# Design review: a minibinder against FliT

The target was the bacterial flagellar protein FliT. Its binding site was mostly helical, with hydrophobic side chains set among charged and polar ones.

Target sequence: MNEKFQELKEIYQSIYNNTSEISSLIEKGVIDDIQNILDQRGVLIKKTQEITINISFSEDEKKEINNLIAKIKSIEDDNQEKMEKRKDFIKKELSKLNINQKAITAYKYEKDSDPRLIDSKE

Starting binder, 75 residues: MAIDLASMSIEELEEEIEKKKKEFEEMAKEGGNEGDEYFEQFELFKAQVQWQIQLKELLEELAEEKKKKKKKKKK

The predicted pose of the binder on its target:
């Protein structure tokens, strides 16, 4: 139990760090990098669930873990608010530019080939 | 990735939130008055899934704007 409690604390600390990195990425407007951090955080969140599912911790250990989670939730709530504002800003800027196709293509080209040009076999 | 949220549709992601919520609620009932601890873990999972929904919606909106520009260009 003591080893599992220490492992759990370390994982939540890593989740805290990833969540703080997401905050930084939103402020910089580097949205593409957020997916990678989310993937890493998702693995960590699953590990916390696996560790806790069949293990009982003391009340002091539970309180310590919940305090870590509360700190993470505080940052996460702020991140969600900032992300909504960032999304609105991006949508507004695209509308002002009358949706410049060059900007969209440059942003997404590596991830999403134009299927109409490739799959049509015309 | 043990949970491949990025590959799920928005409807599947919303279903994952409800499924996980019920799982945590059942664990809270077994633990008696410990429901708040499980609720806190659920809130992190919910935030994870909501991020995937937000990113998927943003990418879909950008793709729709790309299609509109191609349609106007070919007119």
């Amino acid at each position: 139990m003591n080893e599992k409690f220490q492992e759990l604390k370390e994982i939540y600390q890593s989740i805290y760090n990833n969540t703080s990195e997401i905050s930084s990425l939103i402020e910089k407007g580097v949205i593409d990098d957020i997916q990678n951090i989310l993937d890493q955080r998702g693995v960590l969140i699953k590990k916390t669930q696996e560790i806790t599912i069949n293990i009982s911790f003391s009340e002091d250990e539970k309180k310590e873990i919940n305090n870590l989670i509360a700190k993470i939730k505080s940052i996460e709530d702020d991140n969600q608010e900032k992300m909504e504002k960032r999304k609105d800003f991006i949508k507004k800027e695209l509308s002002k530019l009358n949706i410049n196709q060059k900007a969209i293509t440059a942003y997404k080209y590596e991830k999403d080939s134009d299927p109409r040009l490739i799959d049509s076999k015309e | 990735m043990a949970i491949d949220l990025a590959s799920m549709s928005i409807e599947e992601l919303e279903e994952e939130i409800e499924k996980k919520k019920k799982e945590f609620e059942e664990m809270a009932k077994e633990g008696g008055n410990e429901g708040d601890e499980y609720f806190e873990q659920f809130e992190l999972f919910k935030a994870q899934v909501q991020w995937q929904i937000q990113l998927k919606e943003l990418l879909e909106e950008l793709a729709e704007e790309k299609k509109k520009k191609k349609k106007k260009k070919k007119k």

No experiment informed this work, so all structures and outcomes are computational predictions.

The starting binder engaged FliT mainly through its second helix. There, Leu44 lay against target Tyr12, Ile69 and Ile72, Gln48 hydrogen-bonded to target Arg41, and Trp51 sat among target residues including Ile22, Ile26, Leu38 and Met83. Each trial made replacements in the incumbent, the best design at that point. Replaced residues belong to the binder and lay in its second helix unless stated otherwise.

## 1. Positions 40 and 72

According to the model, lysine in place of Glu40 and arginine in place of Lys72 likely had no effect on binding. Lys40 gave up the salt bridge to target Lys73, kept target Ile69 and reached Asn66, while binder Leu44 lost target Ile69 and Ile72. Binder position 72 only grazed FliT in either form. The starting design remained the incumbent.

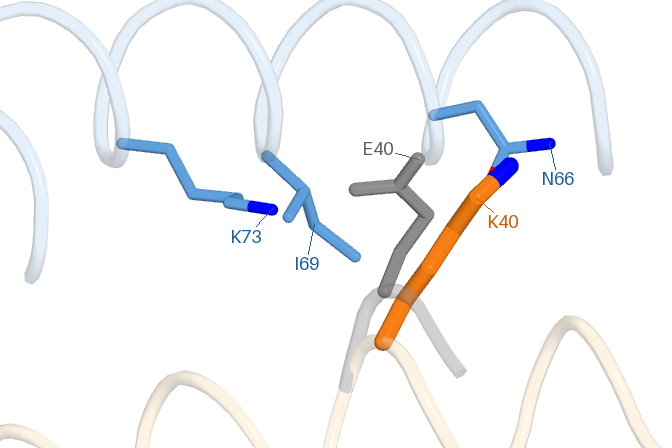
Lysine (orange) in place of Glu40 (gray), with target Asn66, Ile69 and Lys73 (blue). Each close-up shows one of several predicted models, with close polar atoms joined by dashes; the text counts only contacts that most of the models share.

## 2. Position 70

With methionine in place of Lys70, predicted affinity was similar to the incumbent's. Neither side chain made lasting contact with FliT, which probably explains the indifference, although binder Ile3 lost its packing against target Lys46. The replacement was not kept.

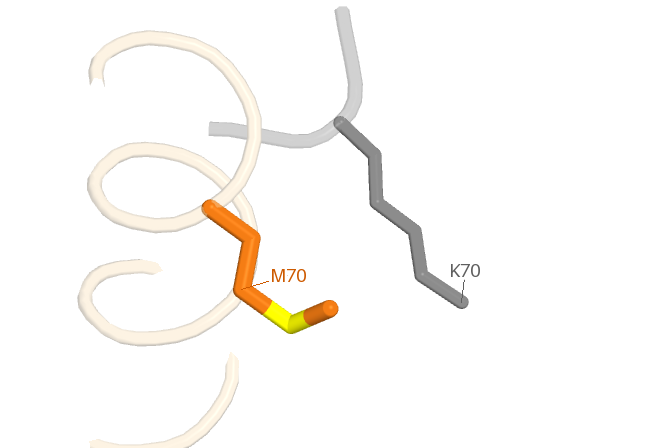
Methionine in place of Lys70, with the old binder laid onto the new pose and no target residue near enough to draw.

## 3. Positions 2, 48 and 52

When the binder took on tyrosine in place of Ala2, glutamate in place of Gln48 and phenylalanine in place of Gln52, the predicted result was a large loss of binding. Ala2, in a loop, had made no stable contact. Gln48 had hydrogen-bonded to target Arg41 and the Leu38 backbone, and Gln52 to target Gln35. Disturbing these bonds may have mattered, but the rejected variant could not be placed reliably, and no single replacement could be blamed.

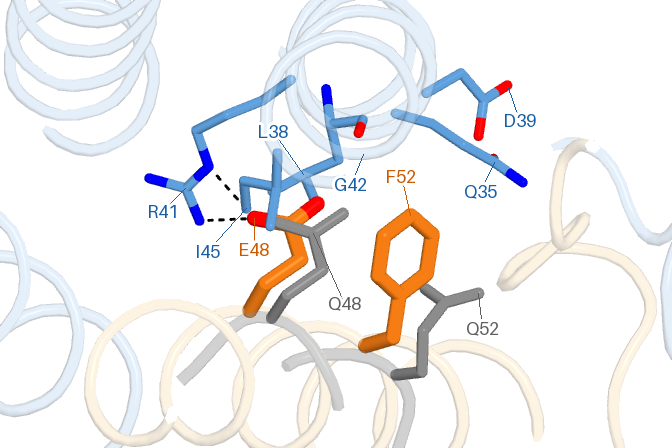
Glutamate in place of Gln48 and phenylalanine in place of Gln52, with target Gln35, Leu38 and Arg41.

## 4. Position 48

Next came histidine in place of Gln48. It was predicted to help binding. Histidine lost the hydrogen bond to the target Leu38 backbone, kept the one to Arg41, and extended its packing from target Gly42 and Ile45 to Leu38 and Arg41. Its compact ring plausibly offered more surface while retaining a polar group. Elsewhere, binder Leu58 gained target Ile31 and Met83, and binder Ala47 lost target Glu76. This variant became the incumbent.

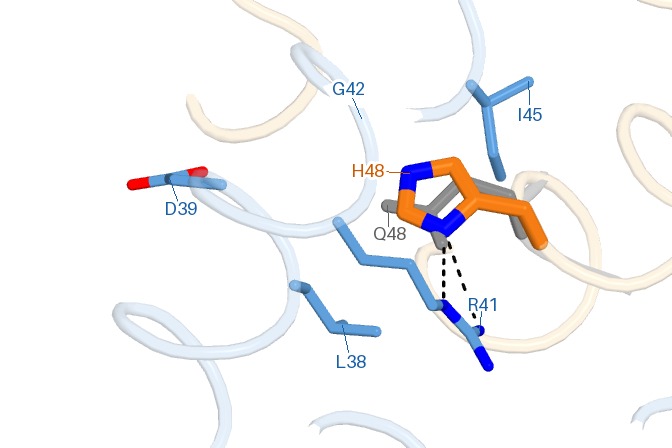
Histidine in place of Gln48, with target Leu38, Arg41, Gly42 and Ile45.

## 5. Positions 34 and 68

The model suggested that glutamine in place of Glu34 and proline in place of Lys68 likely left binding unchanged. Neither original residue had engaged FliT steadily, nor did the proline. Gln34 gained a hydrogen bond to the target Ile55 backbone, and binder Glu61 a salt bridge to target Lys91. These contacts brought no net advantage, and the incumbent stood.

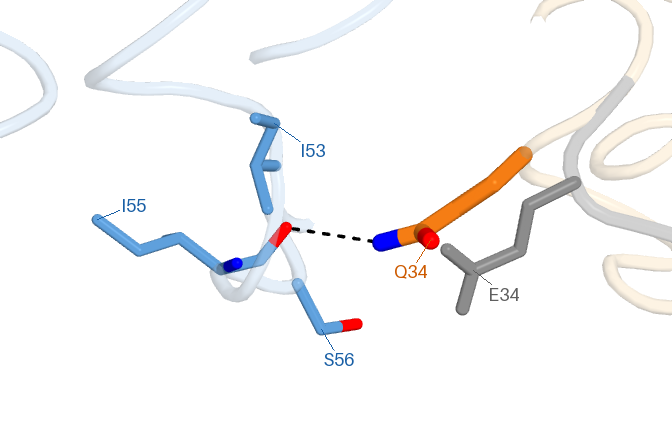
Glutamine in place of Glu34, with target Ile53, Ile55 and Ser56.

## 6. Position 58

For isoleucine in place of Leu58, computed affinity was about level with the incumbent's. The side chain kept target Met83 and exchanged Ile31 for Lys87, suggesting that either isomer fitted. Binder Glu61 gained a salt bridge to target Lys91 while binder Glu40 lost its bridge to target Lys73. Leucine stayed.

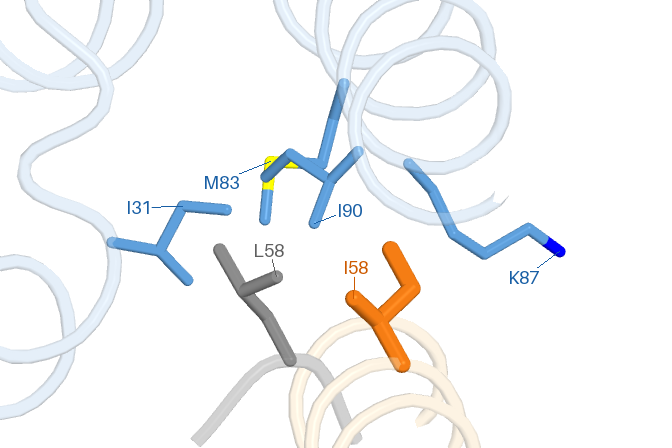
Isoleucine in place of Leu58, with target Ile31, Met83, Lys87 and Ile90.

## 7. Positions 27, 50 and 58

Giving the binder leucine in place of Met27, phenylalanine in place of Gln50 and isoleucine in place of Leu58 produced essentially no change in predicted binding. Position 27, in the first helix, lost a marginal contact with target Ile53. Phe50 reached target Lys111 from a previously unengaged position, and residue 58 shifted from target Ile31 and Met83 to Arg86 and Ile90. The new packing earned nothing overall, and the set was dropped.

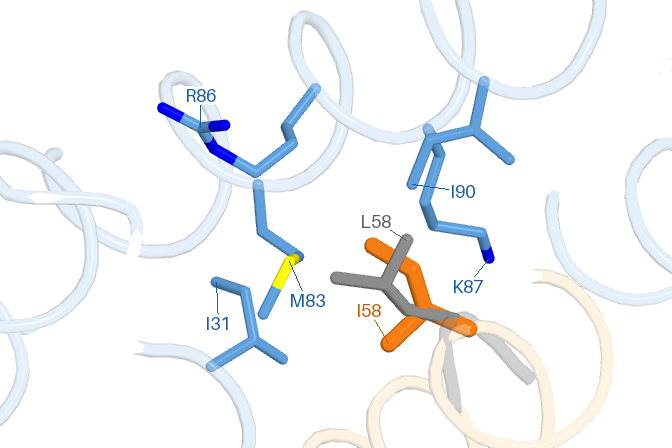
Isoleucine in place of Leu58, the old binder laid onto the new pose, with target Ile31, Met83, Arg86 and Ile90.

## 8. Positions 48 and 59

This trial concerned valine in place of both His48 and Leu59. The pair badly hurt predicted binding and was discarded. His48 had packed from target Leu38 to Ile45 and hydrogen-bonded to Arg41, whereas Leu59 had only brushed target Ile31 and Asp32. A valine side chain cannot make that bond and is a poor helix former, but with two replacements and no dependable bound structure, the cause remained uncertain.

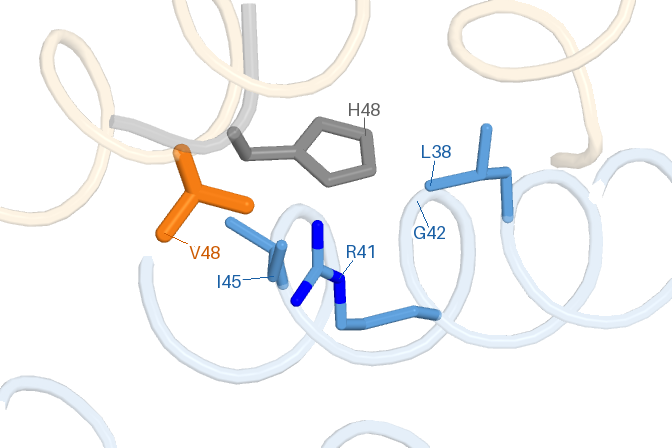
Valine in place of His48, with target Leu38, Arg41, Gly42 and Ile45.

## 9. Positions 44, 45 and 58

By the model's account, arginine in place of Leu44, leucine in place of Phe45 and phenylalanine in place of Leu58 likely diminished binding greatly. Leu44 had rested on target Tyr12 and Ile45, Phe45 on target Ile45, and Leu58 on target Ile31 and Met83. Burying a charge or reshaping this hydrophobic face could each be costly, but the variant's placement was too uncertain to tell. The incumbent was retained.

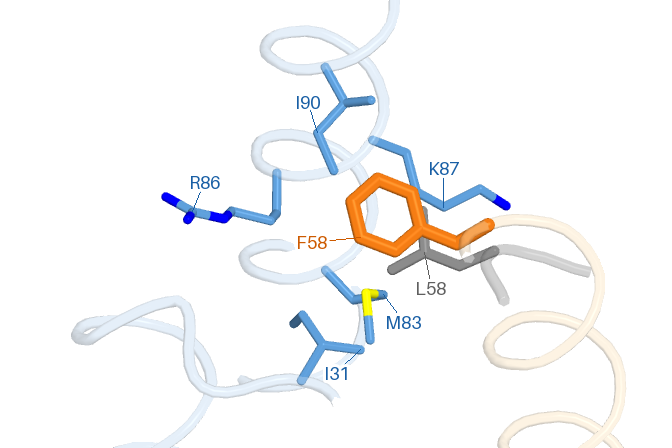
Phenylalanine in place of Leu58, the variant laid onto the earlier design's pose, with target Ile31, Met83 and Ile90.

## 10. Positions 6, 38 and 58

With glutamate in place of Ala6, phenylalanine in place of Tyr38 and proline in place of Leu58, expected affinity was far below the incumbent's. Loop residue Ala6 had skimmed target Gln35 and Asp39, and Tyr38 target Thr52 and Ile53. Proline might have distorted the helix where Leu58 met target Ile31 and Met83, although it was not tested alone and no trustworthy complex emerged. Nothing was carried forward.

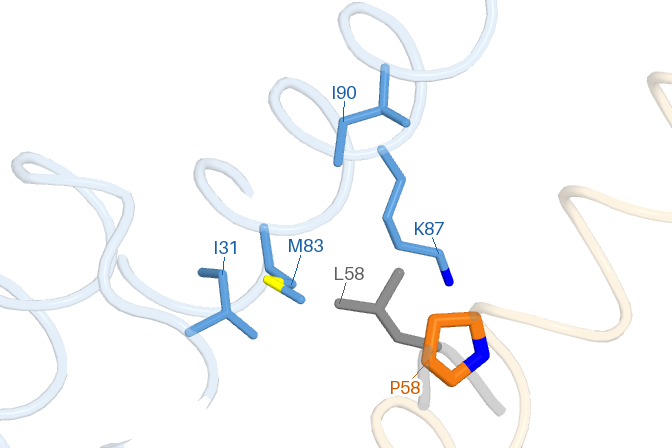
Proline in place of Leu58, with target Ile31, Met83, Lys87 and Ile90.

## 11. Position 52

When the binder took on asparagine in place of Gln52, the modelled result was a loss of binding. The shorter amide still hydrogen-bonded to target Gln35, so local contacts did not explain the decline. Farther away, binder Glu40 lost its salt bridge to target Lys73. The incumbent was unchanged.

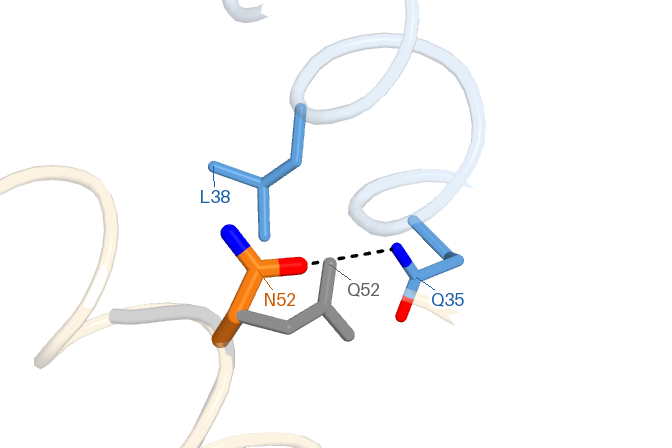
Asparagine in place of Gln52, with target Gln35 and Leu38.

## 12. Positions 24, 40 and 44

Next were valine in place of both Phe24 and Glu40, and phenylalanine in place of Leu44. Together they hurt predicted binding and were rejected. Position 24, in the first helix, lost target Gln49. Val40 lacked the salt bridge to target Lys73 and scarcely reached Ile69. Phe44 kept target Ile45 but traded Tyr12 for Ile15 and Ile72. The losses apparently outweighed new packing farther along the helix, including binder Glu64 against target Leu94.

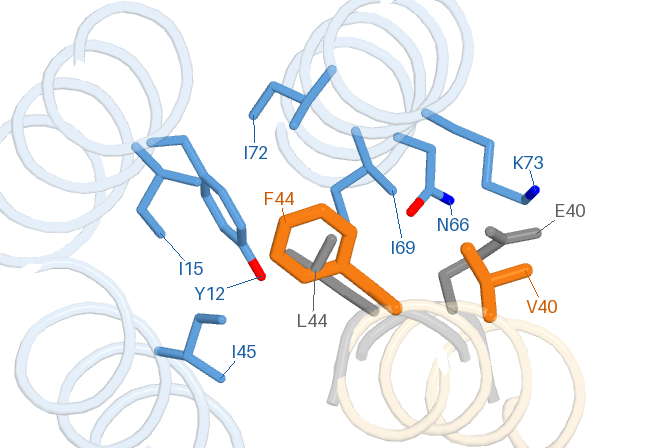
Phenylalanine in place of Leu44 and valine in place of Glu40, with target Tyr12, Ile15, Ile69, Ile72 and Lys73.

## 13. Positions 34, 54 and 58

The model indicated that glutamine in place of Glu34, leucine in place of Gln54 and isoleucine in place of Leu58 likely enhanced binding. Previously unengaged, position 34 now hydrogen-bonded to target Ser56. Leu54 exchanged a hydrogen bond to target Gln80 for packing against Met83, Glu84 and Lys87, and Ile58 left target Ile31 to lie against Met83 and Lys87.

Methionine and the carbon stems of charged residues can make a good surface for aliphatic side chains. Only Leu54 had not appeared in an earlier, neutral trial, but its effect was not isolated. All three replacements entered the incumbent.

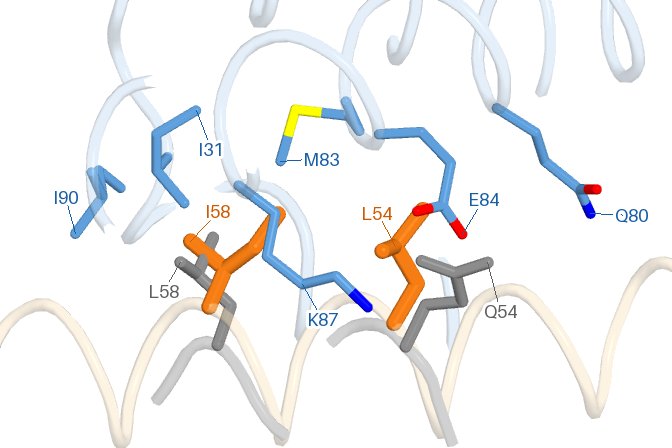
Leucine in place of Gln54 and isoleucine in place of Leu58, with target Gln80, Met83, Glu84 and Lys87.

## 14. Position 37

For isoleucine in place of Glu37, predicted affinity was higher than the incumbent's. Glutamate had only grazed target Lys62 in that design, whereas isoleucine packed against both it and target loop residue Phe57. A hydrophobic contact probably served better than a loosely paired charge. Binder Gln41 also gained hydrogen bonds to target Tyr12 and the Thr48 backbone. The replacement was kept.

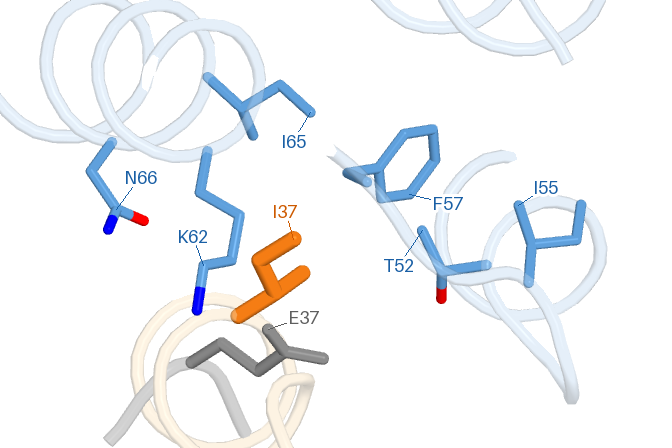
Isoleucine in place of Glu37, with target Phe57 and Lys62.

## 15. Positions 45 and 61

Giving the binder isoleucine in place of both Phe45 and Glu61 brought a computed improvement in binding. Binder Ile45 kept the contact with target Ile45 and added target Gln49. Position 61 extended its packing from target Lys91 to Lys87 and Ile90, plausibly continuing the nonpolar strip formed by binder Leu54 and Ile58. Both replacements were carried forward, their separate contributions unknown.

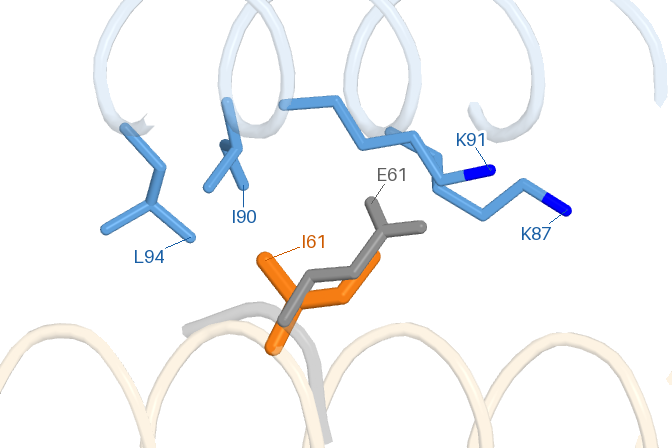
Isoleucine in place of Glu61, with target Lys87, Ile90, Lys91 and Leu94.

## 16. Positions 6, 40 and 48

This trial combined serine in place of Ala6, aspartate in place of Glu40 and tyrosine in place of His48. It was predicted to hurt binding severely. Ser6 lost the loop's packing against target Gln35, while Asp40 retained target Ile69. Tyr48 kept target Leu38 and hydrogen-bonded to Asp39, but lost Arg41, Gly42 and Ile45. The larger ring may have fitted poorly, though the other replacements could have contributed. The incumbent stood.

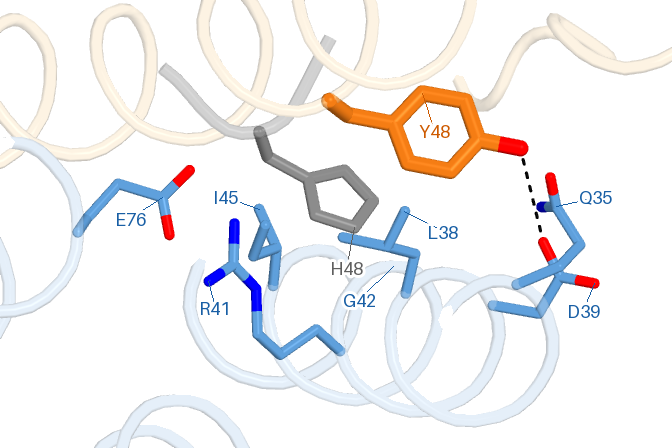
Tyrosine in place of His48, with target Leu38, Asp39, Arg41, Gly42 and Ile45.

## 17. Position 48

According to the model, aspartate in place of His48 likely diminished binding. Aspartate formed a salt bridge with target Arg41 but surrendered the ring's packing against target Leu38, Arg41, Gly42 and Ile45. This single replacement suggested that filling the space mattered more than complementing the charge. Histidine stayed.

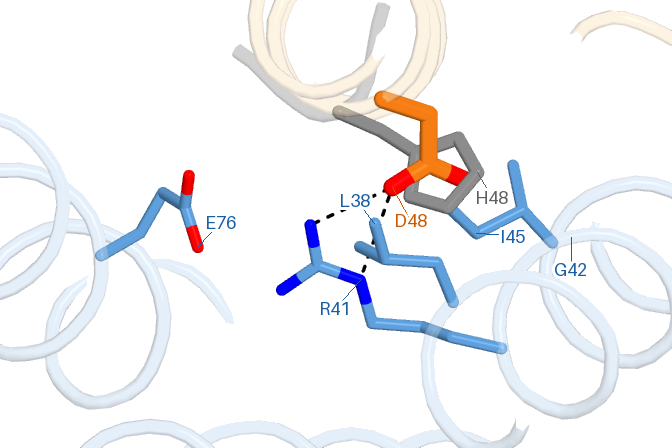
Aspartate in place of His48, with target Leu38, Arg41, Gly42 and Ile45.

## 18. Positions 51, 52, 62 and 72

With alanine in place of Trp51, asparagine in place of Gln52, lysine in place of Leu62 and proline in place of Lys72, predicted affinity was higher than the incumbent's. Alanine made only glancing contacts, giving up tryptophan's hydrogen bond to target Glu76 and its broad packing around target Ile22, Ile26, Ile34 and Met83. Asn52 kept the bond to target Gln35. Lys62 retained target Ile90 and added a salt bridge to Asp32, while position 72, previously free, brushed target Gln101.

Binder Glu40, Leu44 and Leu54 gained target Asn66, Ile69 and Gln80, respectively. Removing bulk may have let the helix settle differently, but the contacts did not fully explain the gain, especially as Asn52 alone had been unfavorable earlier. All four replacements were kept.

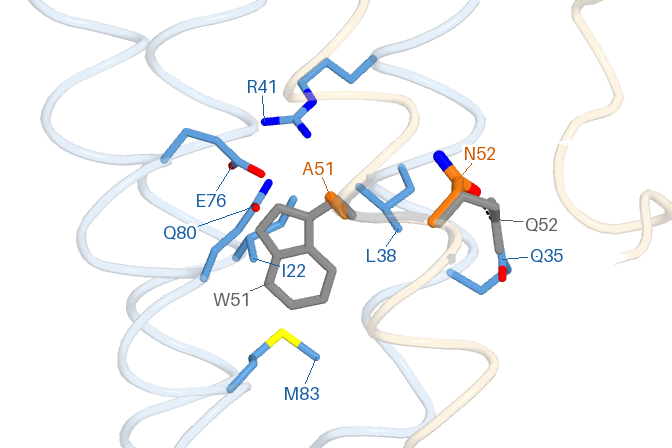
Alanine in place of Trp51 and asparagine in place of Gln52, with target Ile22, Gln35, Leu38, Glu76 and Met83.

## The resulting design

The design from trial 18 was the best overall, with a confidently modelled interface and far better predicted binding than the start.

Final sequence: MAIDLASMSIEELEEEIEKKKKEFEEMAKEGGNQGDIYFEQFELIKAHVQANILLKEILEIKAEEKKKKKKPKKK

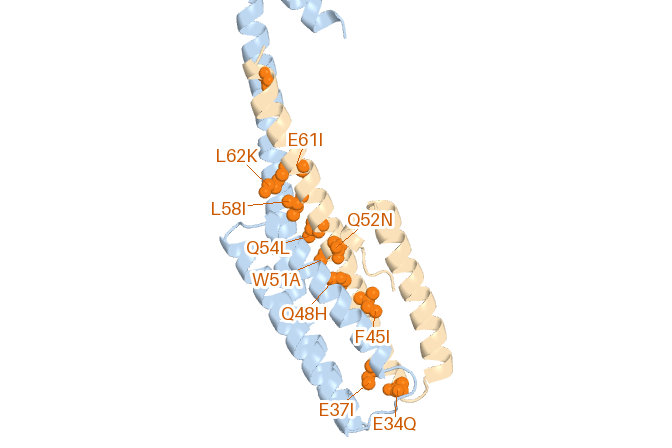
The final complex, with the target pale blue, the binder pale orange and side chains that differ from the start as orange spheres.

## What FliT wants from a binder

The predictions favored a long helix with a largely aliphatic face and a few well-placed polar groups. The clearest evidence, from single replacements, supported histidine at binder position 48, packing over target Leu38, Gly42 and Ile45 while hydrogen-bonding to Arg41, and isoleucine at position 37, against target Phe57 and Lys62.

Combined replacements supported leucine or isoleucine at binder positions 54, 58 and 61, along target Met83, Lys87, Ile90 and Lys91, and isoleucine at 45. Target lysines thus appeared useful as packing surfaces as well as charge partners. Binder Leu44 and Leu55 completed the nonpolar face. Polar contacts included binder Gln41 with target Tyr12 and Thr52, an amide at 52 with target Gln35, Glu57 with target Lys87, and binder Lys62 with target Asp32. Trp51, despite its extensive contacts, was dispensable in the final combination.

The predictions argued against aspartate at binder position 48 and against shortening Gln52 alone. With less certainty about the individual culprits, they also disfavored glutamate, valine or tyrosine at 48, arginine or phenylalanine at 44, and phenylalanine or proline at 58. A new hydrogen bond or salt bridge did not reliably improve predicted binding, particularly when packing was lost in exchange.